Scientist: The target is EIICBA-Glc 2 from Pasteurellaceae: MGILDSLKNRCCTKKATTESSSSALSLEDKAEKFIEALGGSGNIEVLDTCITRLRLVLKDRSLVNKTRLNELGSKGNVKVGEFGLQVIIGSKAIPLAEVMRTKL

The starting nanobody, numbered sequentially, is: QVQLQQSGGGLVQAGGSLRLSCAASGRTRSVSLMGWFRQAPGKEREFVGGIDRIEATTTYADSVRGRFTISRDDAKATVYLQMNSLKPEDTAVYYCATRARSDGRPSYSDLDIWGQGTQVTVSS

Here is the predicted structure of the unmutated complex.
């Protein structure tokens, strides 16, 4: 049906990228540092995911440290509307978000 | 661990208005996609409309477009369905729904947390 399918193509495109040059950081440490780079837990109103992205609503996008997100593994930081941000992580987006949720 | 509590509903004459509420509790930061559905007796449940907080978009079924409006109050973690110009064919049990976890593409066809339902009856 047309309406229910209209959301399909907005966030969950398959990426050709396959590697995860993971540093020694645990997923817990990475989650904490991601939250800090997004302006802290108080700045995050909604945290959702699709296959390869964090999908966020932030109170103030100007608090985002884009350089730090990139160091932590972001492959892109896409602004959506006025308060939305999608952070392209790759295949580890869902496990990362699960750990982030425990800290929010 | 998201729960949805619905309120509103009732009996109204054709042409009238009602506002339904859907309040989320628990881990509400995981609530991004909220849909409204309805089921009339003897019919399959149908999509009414929805809101995606990330994309900041609303979507409506053709049968209700222009008459129904979805809005939200983030402080109360509540989504509303304002129903105007009601018709007898809008009579149904209305449900709100969301997805608790994002294991794939967000879609209104794949919601797994549901409110308890609210009866709306429109008399002619």

All structures and effects on binding here are computed, not measured.

What does S32M/T59Y do?

Colleague: Binder Ser32 in CDR1 and Thr59 in CDR2 have no known partners, since the starting design has no reliable pose. The mutant comes out behind in the prediction. Its placement is uncertain too, so contacts cannot explain why, and the start remains the incumbent.

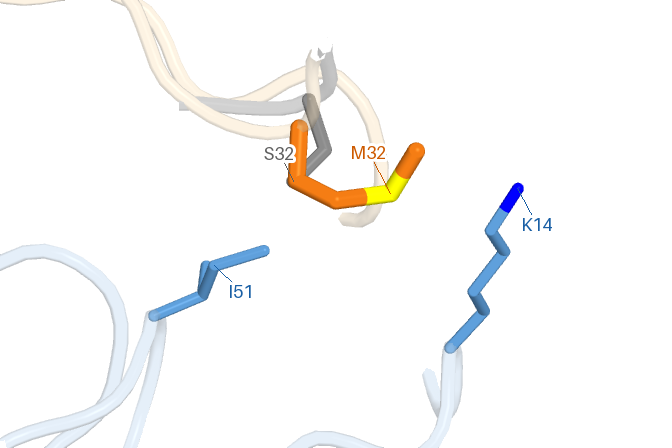
S32M near target Lys14 and Ile51, with the old binder overlaid on the new pose; close-ups show old side chains gray, new ones orange and target residues blue. Each close-up shows one of several predicted models, with close polar atoms joined by dashes; the discussion ignores those that don't recur across predictions.

Scientist: And D52P, in CDR2?

Colleague: Asp52 likewise has no assignable contacts. The prediction puts this mutant behind, still without a settled pose. Proline removes a charge and restricts the backbone, and either could matter.

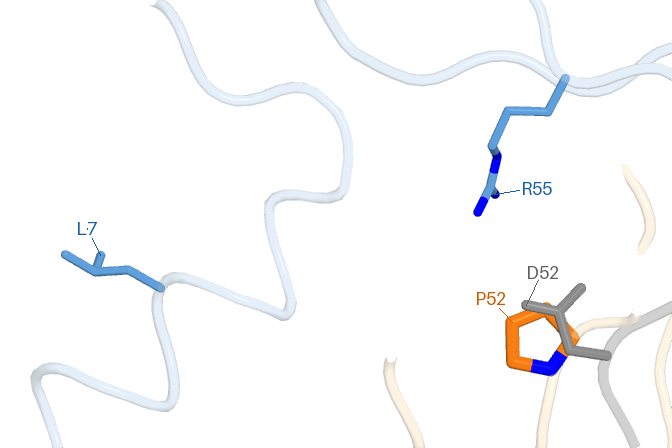
D52P with target Leu7 and Arg55.

Scientist: What about S102L/Y108W, in CDR3?

Colleague: Neither original residue has a defined partner. This mutant comes out far ahead in the prediction and becomes the incumbent, with a defined pose. Leu102 nestles against target Asp48, Thr49, Ala97, Glu98 and Arg101, its backbone hydrogen-bonding to Thr49. Trp108 rests on target Leu4 and Leu7 and hydrogen-bonds to Ser6. The larger nonpolar surfaces probably anchor the loop at two sites, though the credit is shared.

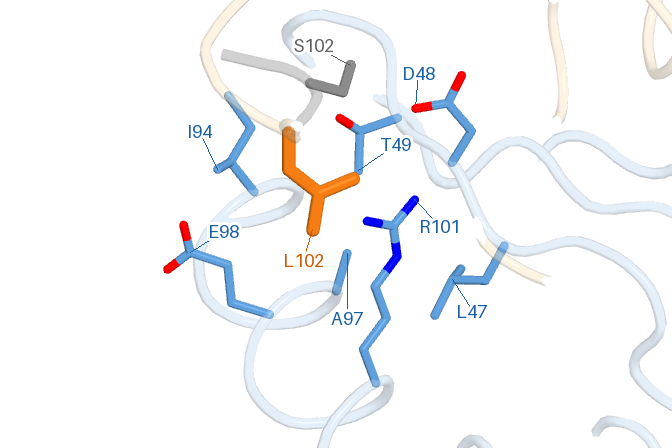
S102L among target Asp48, Thr49, Ala97, Glu98 and Arg101.

Scientist: How does D52N/P106A compare?

Colleague: In the incumbent, Asp52 lies against target Leu7 and forms a salt bridge with Arg55, while CDR3's Pro106 contacts target Cys11 and Cys50. The mutant lands far behind in the prediction. The pose shifts, Asn52 has no lasting contact, and Ala106 only grazes Leu7. Losing the charge, the proline's packing ring, or both could be responsible.

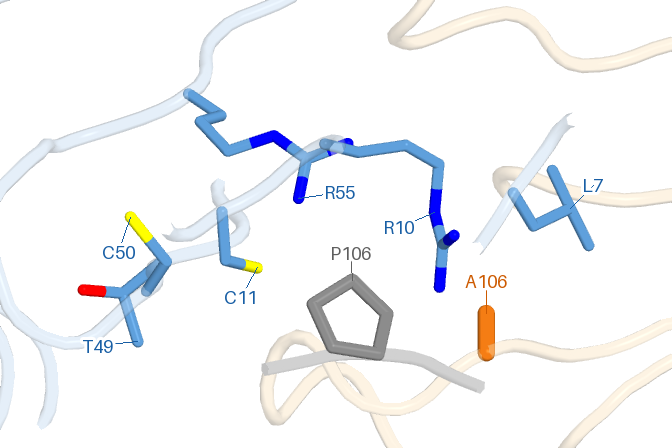
P106A with target Leu7, Cys11 and Cys50.

Scientist: What happens with R29F/I54D?

Colleague: Arg29 in CDR1 hydrogen-bonds to the backbone of target Ser41 and Ile44, leans on Glu45 and Leu104, and pairs backbone to backbone with Leu47. Ile54 in CDR2 sits against target Arg55 and Leu56. The prediction leaves this mutant far behind, with no dependable pose. Phenylalanine cannot donate side-chain hydrogen bonds, and aspartate puts charge where a nonpolar group fitted; either may hurt.

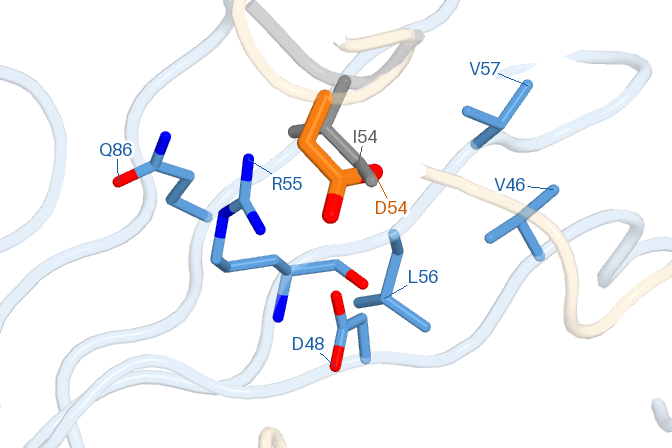
I54D overlaid on the earlier pose, near target Arg55, Leu56 and Val57.

Scientist: And E55Q/W108V?

Colleague: Glu55 in CDR2 hydrogen-bonds to target Gln86, and Trp108 has its contacts with Leu4, Ser6 and Leu7. This pair comes out far behind in the prediction. In a shifted pose, Gln55 only brushes the target, and Val108 meets target Gly2 and Leu4. Binder Phe47 and Thr59 also lose their hold on target Leu4 and Ile3. Valine may be too small to replace the indole, though it is not tested alone.

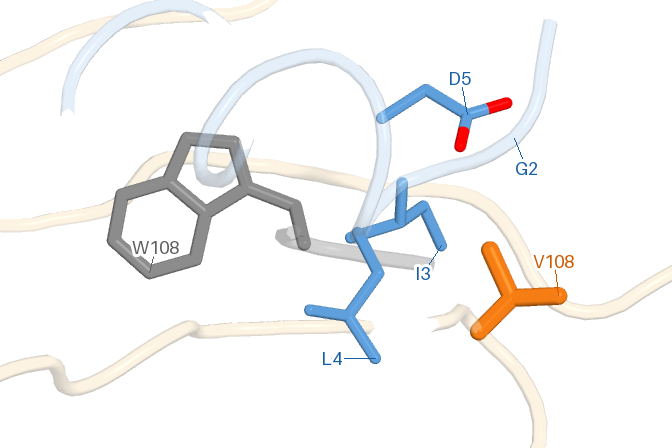
W108V near target Gly2, Ile3 and Leu4, with the old binder overlaid on the new pose.

Scientist: What does R29T/R53G give?

Colleague: Alongside Arg29's hydrogen bonds and packing, CDR2's Arg53 forms a salt bridge with target Glu45 and touches Val46 and Val57. Without these arginines, the mutant falls far behind in the prediction and cannot be placed reliably. Threonine probably lacks the reach, and glycine removes a side chain while loosening the loop.

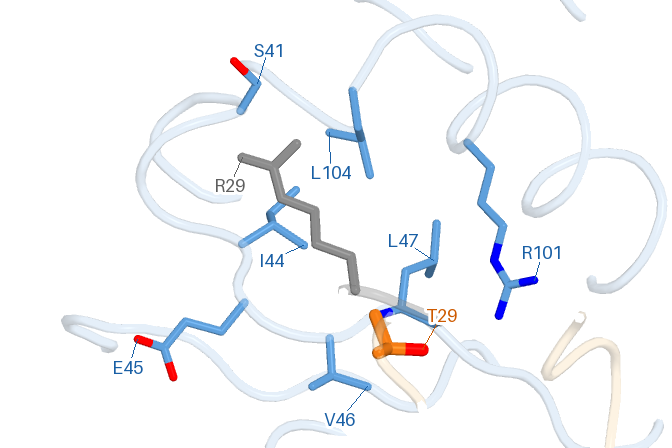
R29T overlaid on the earlier pose, with target Ser41, Ile44, Glu45 and Leu104.

Scientist: How about D52R?

Colleague: This replaces the aspartate that touches target Leu7 and pairs with Arg55. The single mutation comes out far behind in the prediction, leaving no trustworthy pose. A bulky positive group would face the target's arginine, which suggests that this site prefers a short acid.

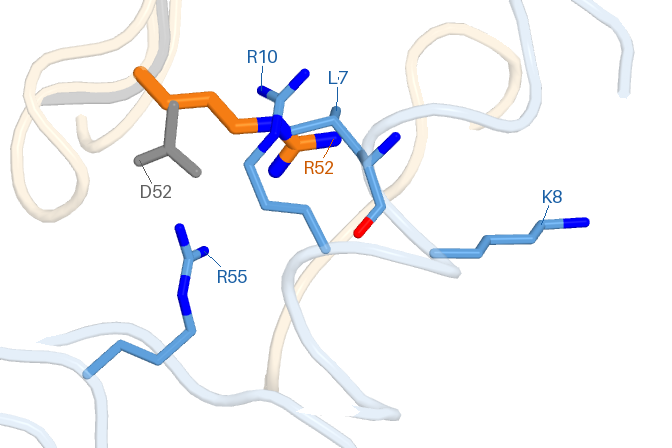
D52R overlaid on the earlier pose, near target Leu7 and Arg55.

Scientist: And R105W/W108Y?

Colleague: Arg105 in CDR3 rests against target Lys8, and Trp108 spans Leu4, Ser6 and Leu7. In the prediction, the mutant finishes far behind. Yet Trp105 touches more of the target: Lys8, Cys12, Cys50 and Ile51. Tyr108 keeps both leucines but lacks the Ser6 bond, and binder Ile54 loses target Leu56. The added packing apparently does not compensate, although the contacts hardly explain so large a drop.

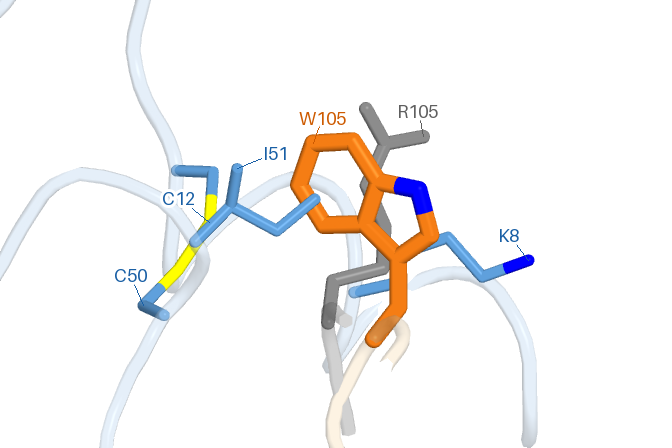
R105W with target Lys8, Cys12, Cys50 and Ile51.

Scientist: What about L33A, in CDR1?

Colleague: Leu33 touches target Leu7. Trimming it puts the mutant behind in the prediction. Ala33 makes no persistent contact, probably because a methyl group cannot reach that hydrophobic patch.

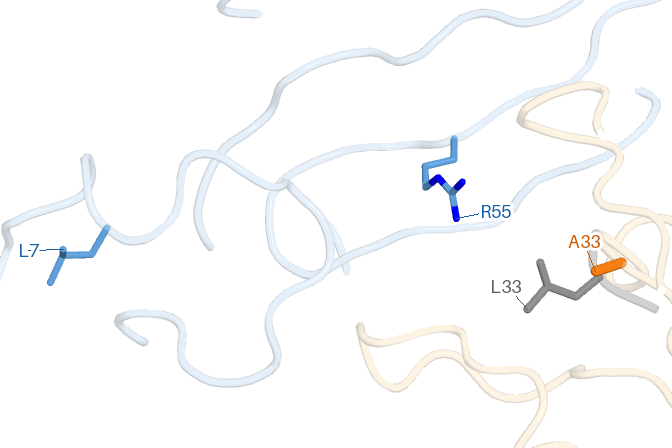
L33A with target Leu7 and Arg55.

Scientist: How does E55T fare?

Colleague: It replaces the glutamate bonded to target Gln86. The mutant comes out ahead in the prediction and takes over as the incumbent. Thr55 sits against target Val80, and binder Pro106 gains target Thr49, although binder Arg99 loses a salt bridge to target Asp48. A compact side chain with a methyl group may suit the valine better than a long acid.

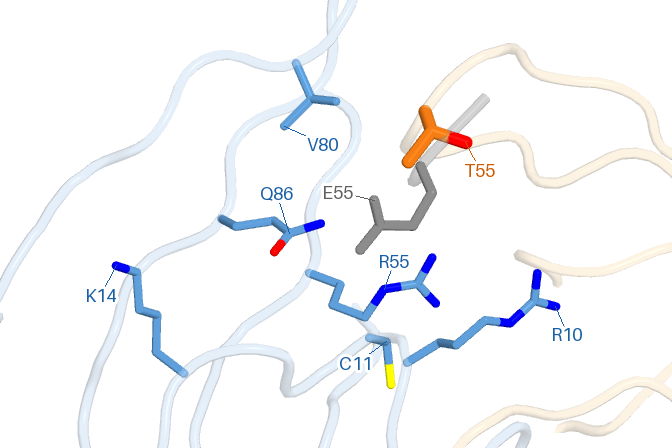
E55T with target Val80 and Gln86.

Scientist: And R29K/L102R?

Colleague: Arg29 now hydrogen-bonds to the backbone of target Ile44 and Leu104, still contacting Glu45 and Leu47. Leu102 occupies its site between target Thr49 and Arg101. The prediction places this mutant behind. Lys29 preserves much of the network but loses Leu104. Arg102 retains only the contact with target Arg101, bringing like charges together, and binder Ser30 and Ala100 lose their hydrogen bonds to that residue. Repulsion and lost packing are plausible causes.

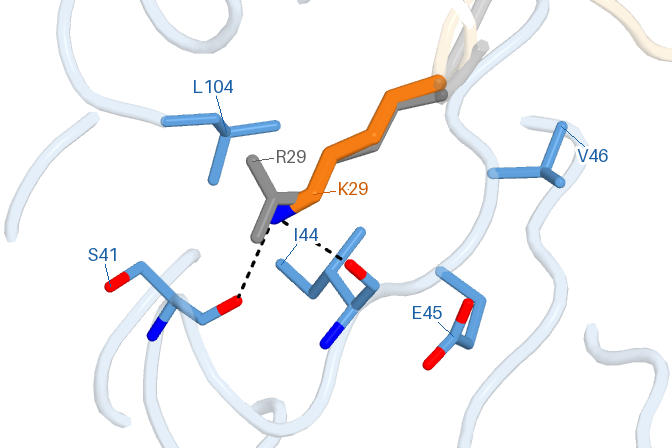
R29K with target Ser41, Ile44, Glu45 and Leu104.

Scientist: What does S30R/L102S do?

Colleague: Ser30 in CDR1 hydrogen-bonds to target Arg101, which Leu102 also touches. This mutant comes out far behind in the prediction. Arg30 forms a salt bridge with target Glu98 but sits near the positive Arg101. Ser102 keeps the backbone bond to Thr49 and adds a hydrogen bond to Glu98, while giving up leucine's packing. The new polar contacts seem not to offset that loss and the repulsion.

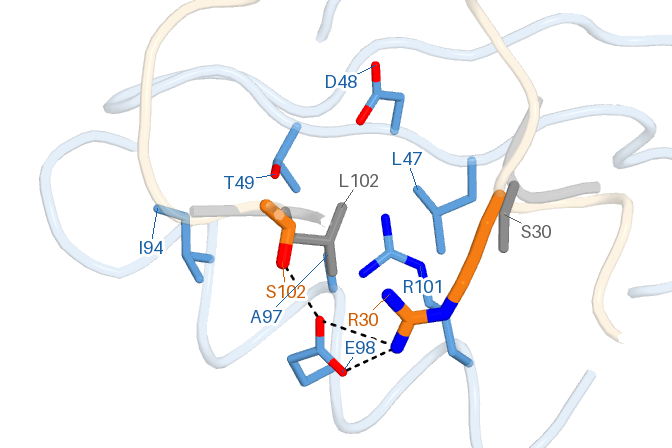
L102S and S30R with target Thr49, Glu98 and Arg101.

Scientist: What about L33I/R53Y?

Colleague: In this incumbent, Leu33 no longer holds a steady contact, while Arg53 pairs with target Glu45 and touches Val46. The mutant comes out ahead in the prediction, making it the new incumbent. Ile33 reaches target Leu7, Tyr53 merely skims Val46 and Val57, and binder Thr59 and Trp108 gain hydrogen bonds to target Ser6. A closer fit around Ser6 and Leu7 may outweigh the lost salt bridge, but neither mutation is isolated.

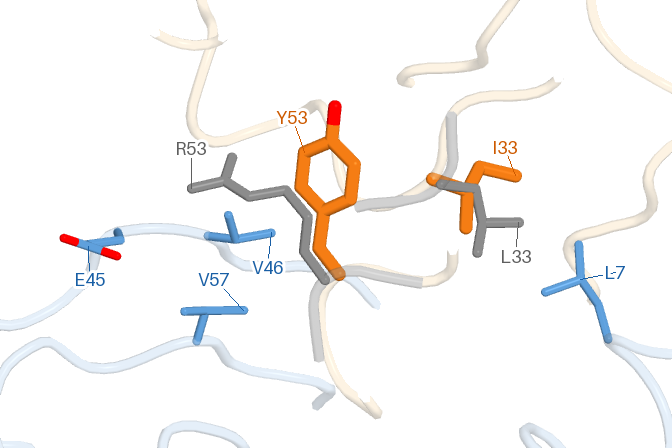
R53Y and L33I with target Leu7, Glu45, Val46 and Val57.

Scientist: And D52H/L102Y?

Colleague: Asp52 still contacts target Leu7 and Arg55, and Leu102 still fills its site beside Thr49 and Ala97. Swapping both sends the mutant far behind in the prediction, with no clear pose. Histidine cannot supply the negative charge, and tyrosine may be too large for leucine's space.

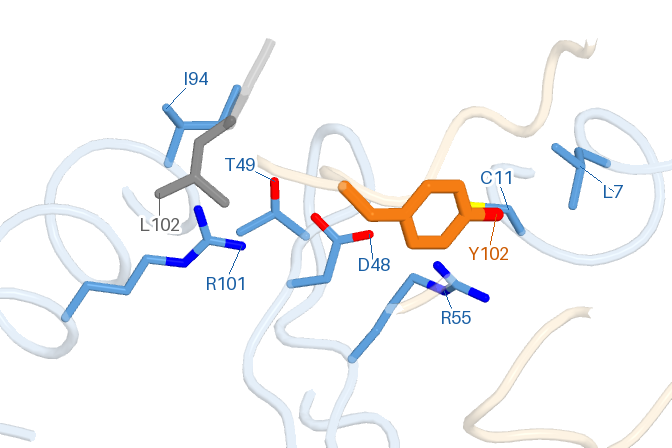
L102Y overlaid on the earlier pose, near target Asp48, Thr49, Ile94 and Arg101.

Scientist: How does R101P/W108F turn out?

Colleague: The binder's own Arg101, in CDR3, only grazes target Asp48, while Trp108 contacts Leu4, Ser6 and Leu7. The mutant comes out far behind in the prediction. Neither new residue keeps a stable contact, binder Ile33 and Asp52 lose target Leu7, and Thr59 loses Ile3. Phenylalanine is smaller than tryptophan and lacks its hydrogen-bond donor, but proline might also distort the loop.

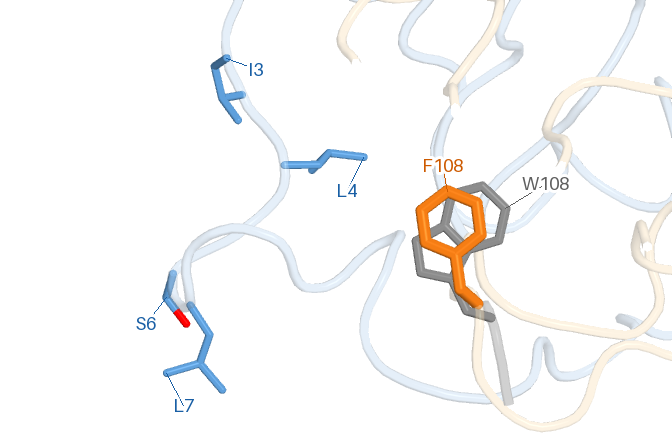
W108F with target Ile3, Leu4, Ser6 and Leu7.

Scientist: Which design is best overall?

Colleague: The incumbent carrying L33I/R53Y/E55T/S102L/Y108W, which comes out far ahead of the start in the prediction and has a confidently modelled interface: QVQLQQSGGGLVQAGGSLRLSCAASGRTRSVSIMGWFRQAPGKEREFVGGIDYITATTTYADSVRGRFTISRDDAKATVYLQMNSLKPEDTAVYYCATRARLDGRPSWSDLDIWGQGTQVTVSS

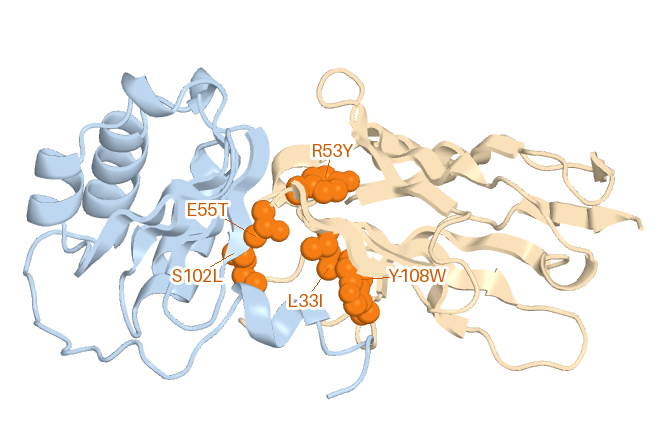
The final complex, with the target pale blue, the binder pale orange and side chains differing from the start as orange spheres.

Scientist: So what does this target want from a binder?

Colleague: The predictions favor two hydrophobic anchors. One is Trp108 on target Leu4 and Leu7, bonded to Ser6 and supported by binder Ile33, Thr59 and framework Phe47. The other is Leu102, between target Asp48, Thr49, Ala97, Glu98 and Arg101. Every mutant replacing either anchor falls behind, though always with a second mutation present.

They also favor the acidic Asp52 facing target Arg55, a long hydrogen-bond donor like Arg29 along target Ile44 to Leu47, nonpolar Ile54 on target Leu56 and Val57, and compact Thr55 against target Val80. Binder position 53 can do without its salt bridge.

They disfavor positive charge beside target Arg55 or Arg101, smaller side chains at binder positions 33 and 108, and trading the leucine's packing at 102 for polar contacts.